The target was a CoA-binding domain-containing protein from Elusimicrobiaceae, possibly a single domain of a longer chain. Its binding site was formed mainly by loops and helices, and combined nonpolar side chains with acidic groups and accessible backbone.

Target sequence: MYENKTIAVFGVSADPSKYGYKIFKTLLDKGFRVFGINPKGGQVAGQTVFKELAFLPVKPDVAIMVIPPAALEGAVRQCAAAGVKEIWFQPGAQSAQAHEQAVNAGMEAVDSCFMADNGLW

Starting minibinder, 64 residues: MKKRKTPDDRLVESLKRYLKRLKKIRKNGEKNEEFEALIKFLLGYLVEKGRGEKYIEEFIKIFE

Structure prediction before any mutation:
Amino acid sequence: MYENKTIAVFGVSADPSKYGYKIFKTLLDKGFRVFGINPKGGQVAGQTVFKELAFLPVKPDVAIMVIPPAALEGAVRQCAAAGVKEIWFQPGAQSAQAHEQAVNAGMEAVDSCFMADNGLW
Amino acid sequence: MKKRKTPDDRLVESLKRYLKRLKKIRKNGEKNEEFEALIKFLLGYLVEKGRGEKYIEEFIKIFE
């Protein structure tokens, strides 16, 4: 399961109505090791949000994408460079091209809601 | 030659699974507000794409 995995959430925002915030906050509250990624940086739910994966203090095992489809190519490149093994593209954050890019880089790619599929919601 | 599923095709499959799960949750007298909100969001997204309208009645019936 994911209890001993490091998770990176792309698209974490300070707006509590956004799914990036909700996913990040829920994972934090449930005790997961989770980091938020947003080019704007900042603080969300009392946690530093990193501008890119390379700045994380540990390598993430799993990435969750909550970003516009246009941004997915760059995010997948970051994940491949960091050695991410598993990438989840959330509803509204999907493209066939990004999915194939992830698979070609050796990652398991999932086009589904991480929280729902893993019983966290 | 196999027809490749799109991300929206996969989301329709997820919506079907989630509706079945929500029906079980409600039948057992349980609530899951986050999951209900996700299903509403996904249904609205798929309706906007022309893929979700036939699931509206199924969703509504879960709460009857």

All structures were computed, and every statement about binding is a prediction drawn from a modelled interface, not a measurement.

In the binder's first helix, Pro7 and Leu11 lay against the target stretch from Pro91 to Ala96, while Arg10 and Arg17 formed salt bridges with target Asp111 and Asp117, respectively. The second helix presented Phe35, Leu38, Phe41 and Leu42 to a largely nonpolar surface made of target Tyr19, Pro91, Cys113, Ala116 and Trp121. Each candidate carried one or two replacements in the binder and was compared with the reference, the best design up to that point.

Candidate 1, Arg21Val + Phe35Ile, came out behind the starting design in the prediction. Arg21, in the first helix, had hydrogen-bonded to the backbone of target Ala116 and Trp121, and Phe35 had rested against the same pair. A valine side chain cannot make such bonds, but the candidate could not be placed reliably, and the two effects were not separable.

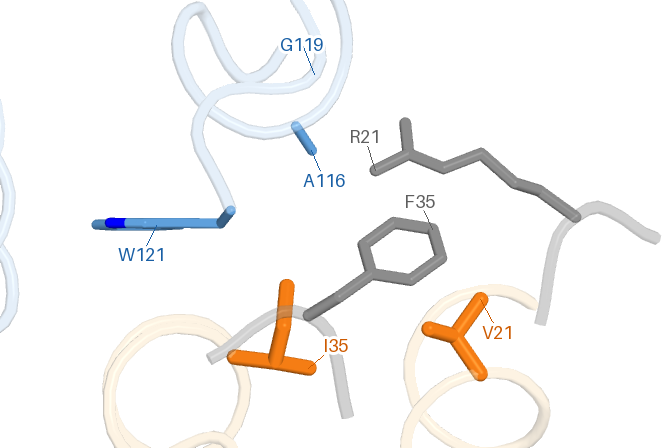
Arg21Val + Phe35Ile, with old side chains in gray, new ones in orange, and target Ala116, Gly119 and Trp121 in blue. Only one of the repeated predictions is pictured each time, with dashes for its possible hydrogen bonds; the text follows the consensus of the predictions, so the two can differ.

Phe41Leu, in candidate 2, lowered predicted affinity. The phenylalanine ring had touched both Tyr19 and Pro91 of the target. Leucine is hydrophobic but has no flat face, and may have fitted less well in this design; without a dependable model of the complex, that remained an inference.

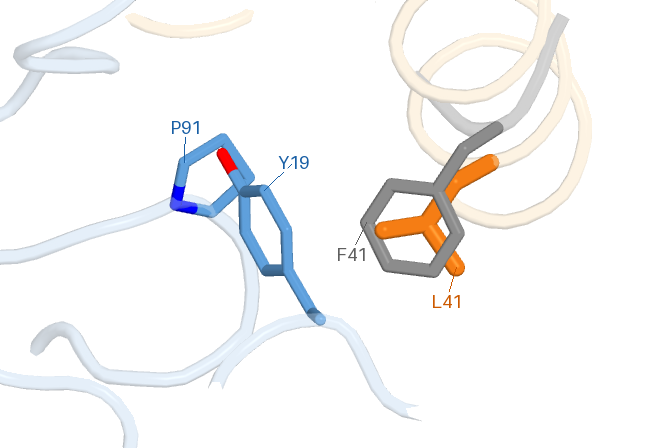
Phe41Leu beside target Tyr19 and Pro91.

With Leu11Val + Phe35Asn in candidate 3, the modelled interaction got weaker. Leu11 had covered target Pro91 and Gln94, and valine has a shorter reach, while asparagine put a polar amide where a ring had met target Ala116 and Trp121. Either could have cost nonpolar contact, although the new arrangement was uncertain.

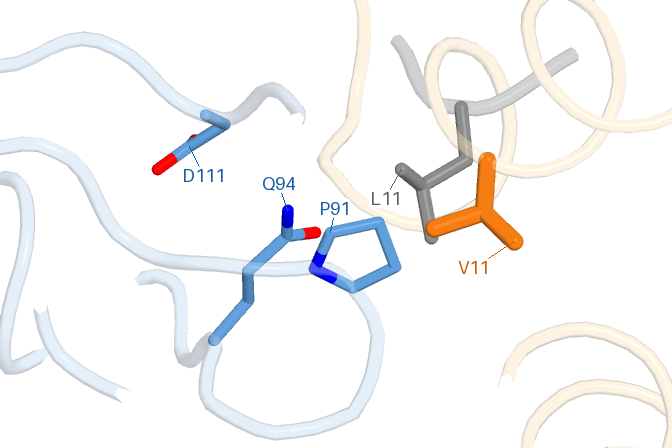
Leu11Val near target Pro91, Gln94 and Asp111.

Candidate 4 carried Phe35Leu alone and fell behind in the prediction. No trustworthy bound geometry emerged, but the result suggested that hydrophobicity was not enough opposite target Ala116 and Trp121, where a broad ring may better match the tryptophan.

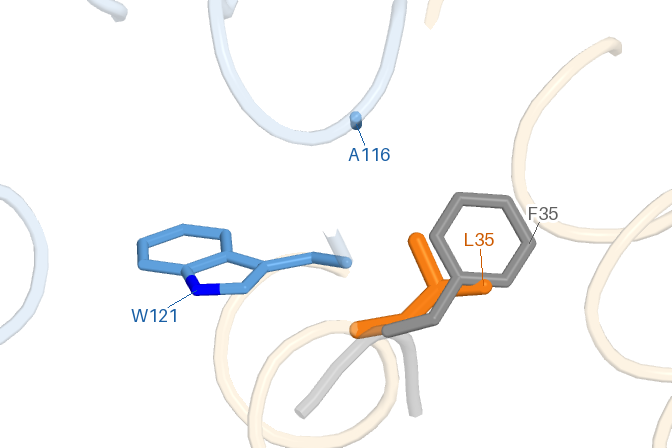
Phe35Leu with target Ala116 and Trp121.

For candidate 5, Arg10Ser + Phe41Val, predicted affinity was lower. Serine cannot maintain the salt bridge to target Asp111, and valine offers less surface to target Tyr19 and Pro91. The binder's placement was unresolved, and neither replacement could be singled out.

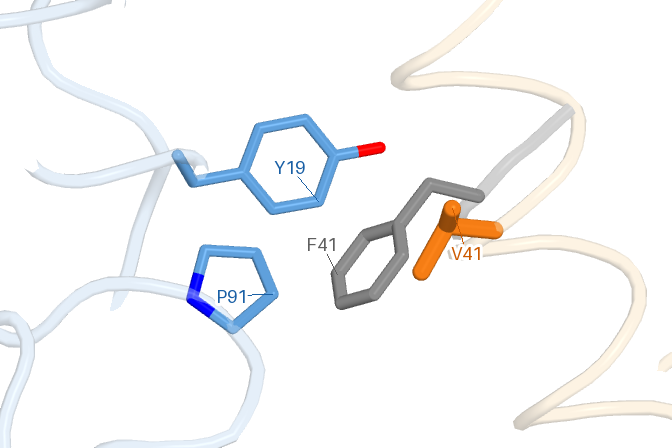
Phe41Val next to target Tyr19 and Pro91.

Leu38Tyr, in candidate 6, made the modelled interaction much stronger. Leucine had contacted target Cys113 and Trp121; tyrosine kept both and extended to Tyr19 and Ala116. Farther along the second helix, binder Tyr45 gained contact with target Pro91 and a hydrogen bond to the Gly92 backbone, while binder Pro7 exchanged target Ala96 for Asp111. The wider coverage apparently outweighed the loss of hydrogen bonds from binder Arg21 to target Trp121 and from binder Ala37 to target Tyr19. This candidate became the reference.

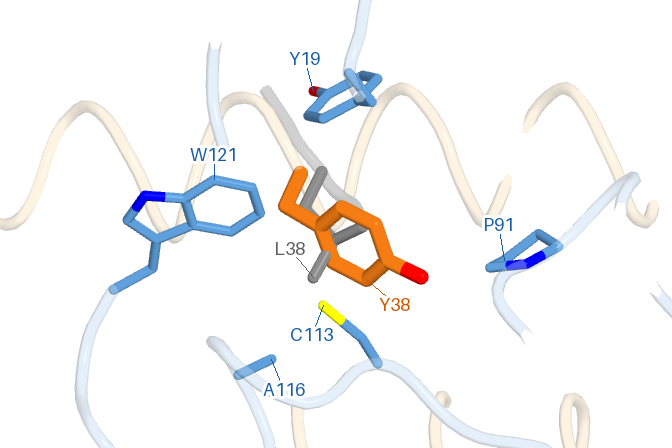
Leu38Tyr among target Tyr19, Pro91, Cys113, Ala116 and Trp121.

Candidate 7, Tyr45Ile, came out far behind the new reference in the prediction. Tyr45 had lain over target Pro91 and Gly92 and hydrogen-bonded to the glycine backbone. Isoleucine has neither the length nor the hydroxyl for this, a plausible explanation that could not be checked against a reliable structure.

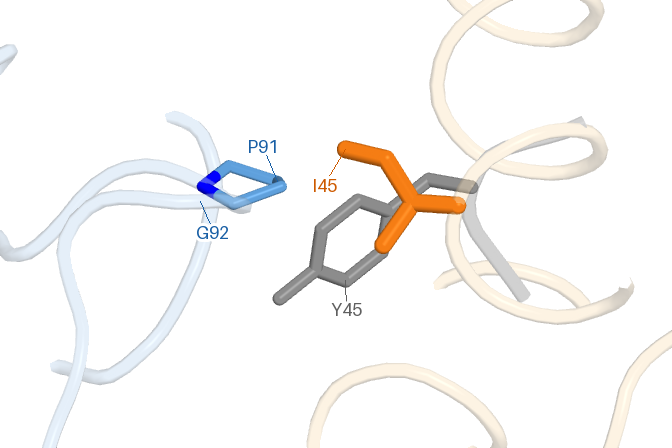
Tyr45Ile beside target Pro91 and Gly92.

Candidate 8 combined Tyr18Lys + Asn32Phe, and predicted affinity dropped sharply. Tyr18, in the first helix, had hydrogen-bonded to target Ser112 and Asp117 and leaned against Ala116 and Asp117. Asn32, in a binder loop, had bonded to the target Trp121 backbone, which a phenylalanine side chain cannot do. Both sets of contacts may have suffered, but the complex was too uncertain to tell.

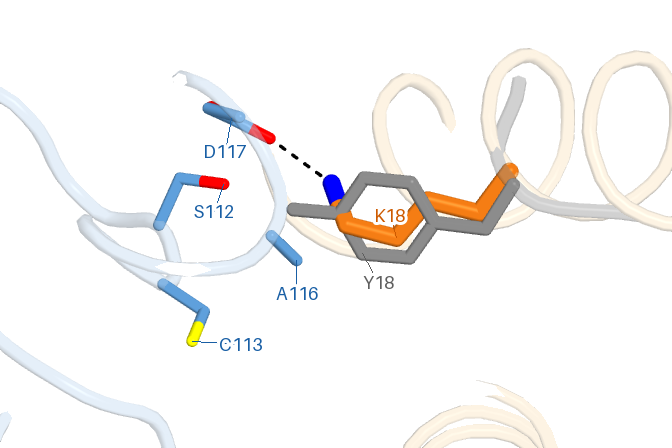
Tyr18Lys with target Ser112, Cys113, Ala116 and Asp117.

Lys31Glu + Ala37Asp gave candidate 9 a higher predicted affinity. Loop position 31 made no consistent target contact before or after, and position 37, in the second helix, only grazed target Tyr19 in either form. Binder Pro7 regained target Ala96, but the contacts did not clearly explain the improvement. Both replacements made the binder more negative, and both were carried forward in the reference.

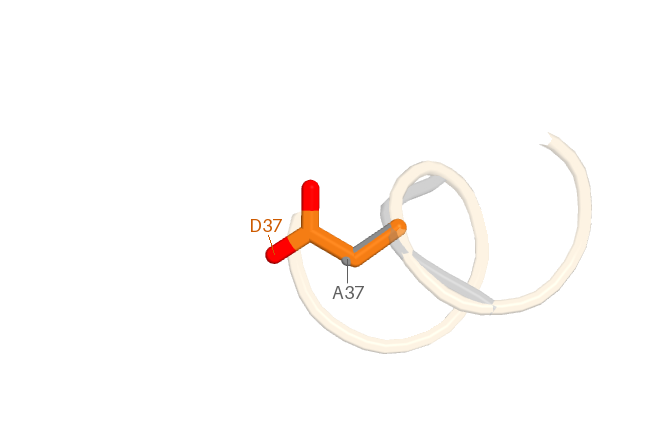
Ala37Asp, with no target residue near enough to be drawn.

In candidate 10, Tyr45His weakened the modelled interaction. Histidine still touched target Pro91 but lost both the packing against Gly92 and the hydrogen bond to its backbone. The smaller ring probably could not reach as far along this target loop.

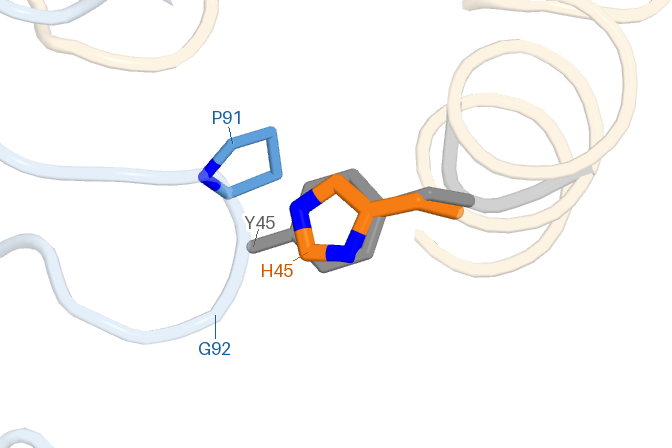
Tyr45His near target Pro91 and Gly92.

Candidate 11, Arg10Gln + Phe41Val, had a far lower predicted affinity. Glutamine retains much of arginine's length but lacks the charge that complemented target Asp111, and valine removed the ring facing target Tyr19 and Pro91. No bound arrangement was convincing enough to show which mattered more.

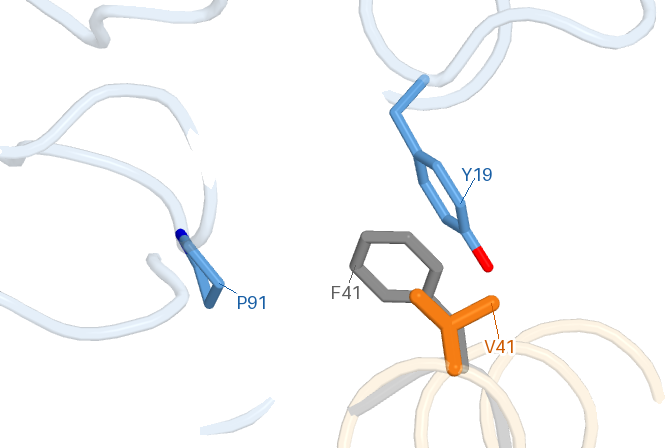
Phe41Val with target Tyr19 and Pro91.

Tyr18Lys on its own left candidate 12 far behind in the prediction, so this replacement was costly even without Asn32Phe. Lysine might have been expected to pair with target Asp117, yet the binder found no well-defined placement. A flexible charged chain seemed a poor substitute for a ring resting on target Ala116 and Asp117.

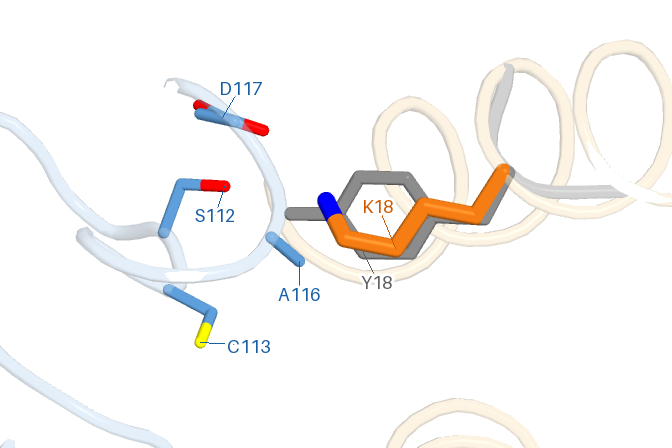
Tyr18Lys laid onto the earlier design's pose, with target Ser112, Cys113, Ala116 and Asp117.

Candidate 13, Tyr38Phe + Phe41Val, was about level in the prediction, and the reference was retained. Phe38 preserved the tyrosine's contacts, which by then included target Pro91, suggesting that the hydroxyl was dispensable. Val41 kept target Tyr19 but lost Pro91. Binder Tyr45 also lost Pro91 and its hydrogen bond to Gly92, while binder Leu42 settled against Pro91, perhaps compensating. Tolerance of valine here pointed toward the loss of Arg10 as a cost in candidates 5 and 11, although the backgrounds differed.

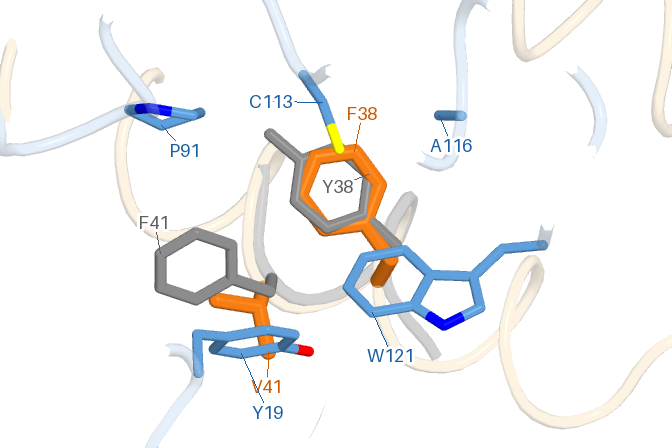
Tyr38Phe + Phe41Val among target Tyr19, Pro91, Cys113, Ala116 and Trp121.

With Pro7Ser + Arg21Lys in candidate 14, the modelled interaction became much weaker. Serine gained a hydrogen bond to target Asp111 but gave up proline's contacts with Ser95 and Ala96. Lysine lost arginine's bond to the target Ala116 backbone and merely brushed Ala116 and Gly119. Keeping the charge thus did not keep the contact, though either replacement could have driven the decline.

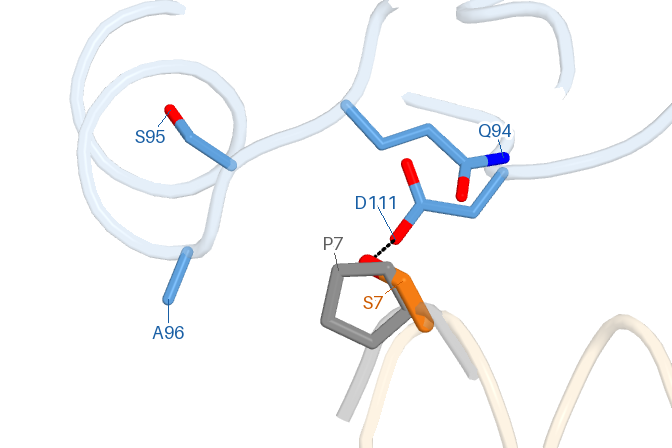
Pro7Ser beside target Gln94, Ser95, Ala96 and Asp111.

Tyr38Ile, in candidate 15, left predicted affinity essentially unchanged and was not carried forward. Isoleucine held target Tyr19, Cys113 and Trp121 but not Pro91 or Ala116. Binder Tyr45 again lost Pro91 and its hydrogen bond, possibly offset by new contacts from binder Leu42 to Pro91 and from binder Tyr18 to Cys113. A ring therefore appeared optional at position 38. Tyrosine, phenylalanine and isoleucine all reached target Tyr19, which the original leucine had not.

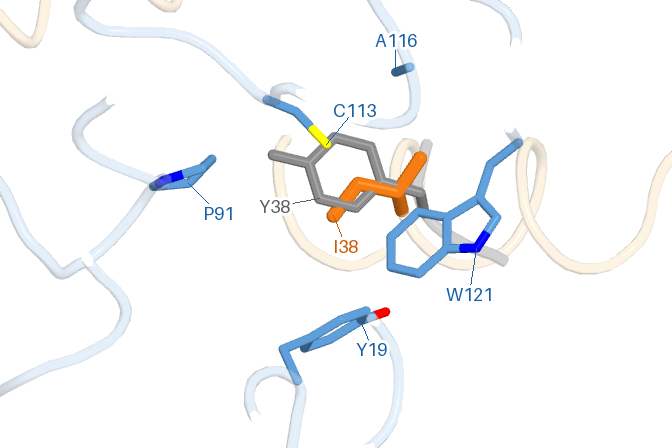
Tyr38Ile with target Tyr19, Pro91, Cys113, Ala116 and Trp121.

Candidate 16, Tyr18His, came out ahead in the prediction and became the reference. Histidine stayed against target Ala116 and Asp117 but lost the hydrogen bonds to Ser112 and Asp117, and binder Ser14 also lost its bond to Ser112. Taken with the lysine result, this suggested that ring packing mattered more than those bonds. The contacts did not reveal why histidine surpassed tyrosine.

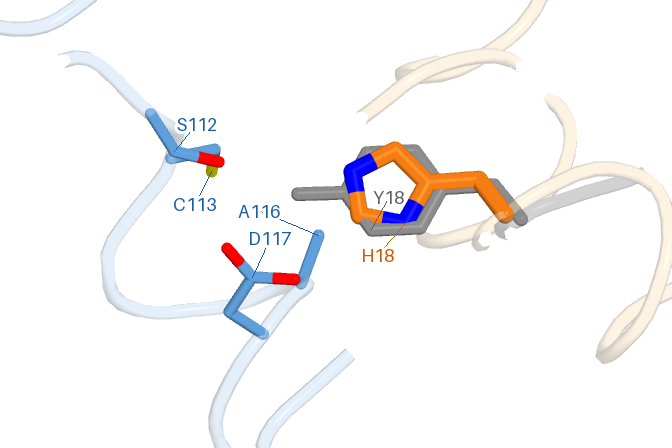
Tyr18His near target Ser112, Cys113, Ala116 and Asp117.

The best design overall was candidate 16, which carried Tyr18His + Lys31Glu + Ala37Asp + Leu38Tyr. Its predicted affinity was far higher than that of the starting design, and its interface was modelled with confidence.

Final sequence: MKKRKTPDDRLVESLKRHLKRLKKIRKNGEENEEFEDYIKFLLGYLVEKGRGEKYIEEFIKIFE

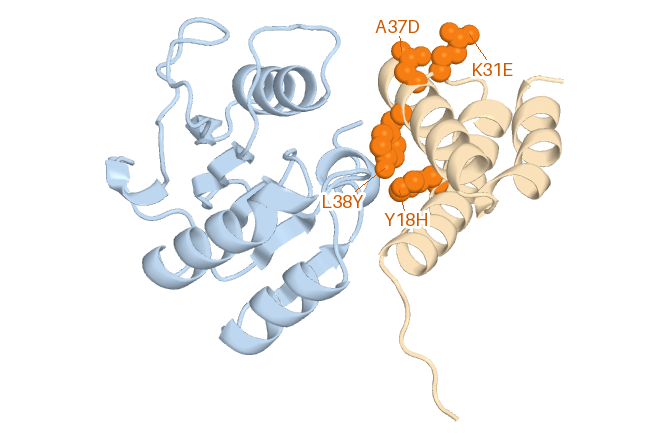
The final complex, with the target in pale blue, the binder in pale orange and side chains that differ from the start as orange spheres.

Overall, the predictions favored broad hydrophobic coverage by the binder's second helix. This meant phenylalanine at 35 against target Ala116 and Trp121, and a side chain at 38 spanning target Tyr19, Cys113 and Trp121, with tyrosine and isoleucine performing similarly. Phenylalanine was the safest choice at 41, where valine was tolerated only alongside Phe38. Tyrosine was preferred at 45, where it could reach the target Gly92 backbone.

On the first helix, the predictions favored a ring at 18, histidine over tyrosine. They also supported keeping Pro7 and Leu11 for packing, Arg10 opposite target Asp111, and Arg21 and loop residue Asn32 for hydrogen bonds to the target backbone, although these positions were changed only in pairs. The acidic Glu31 and Asp37 were likewise favored only as a pair. The clearest replacements to avoid were lysine at 18, leucine at 35 or 41, and isoleucine or histidine at 45.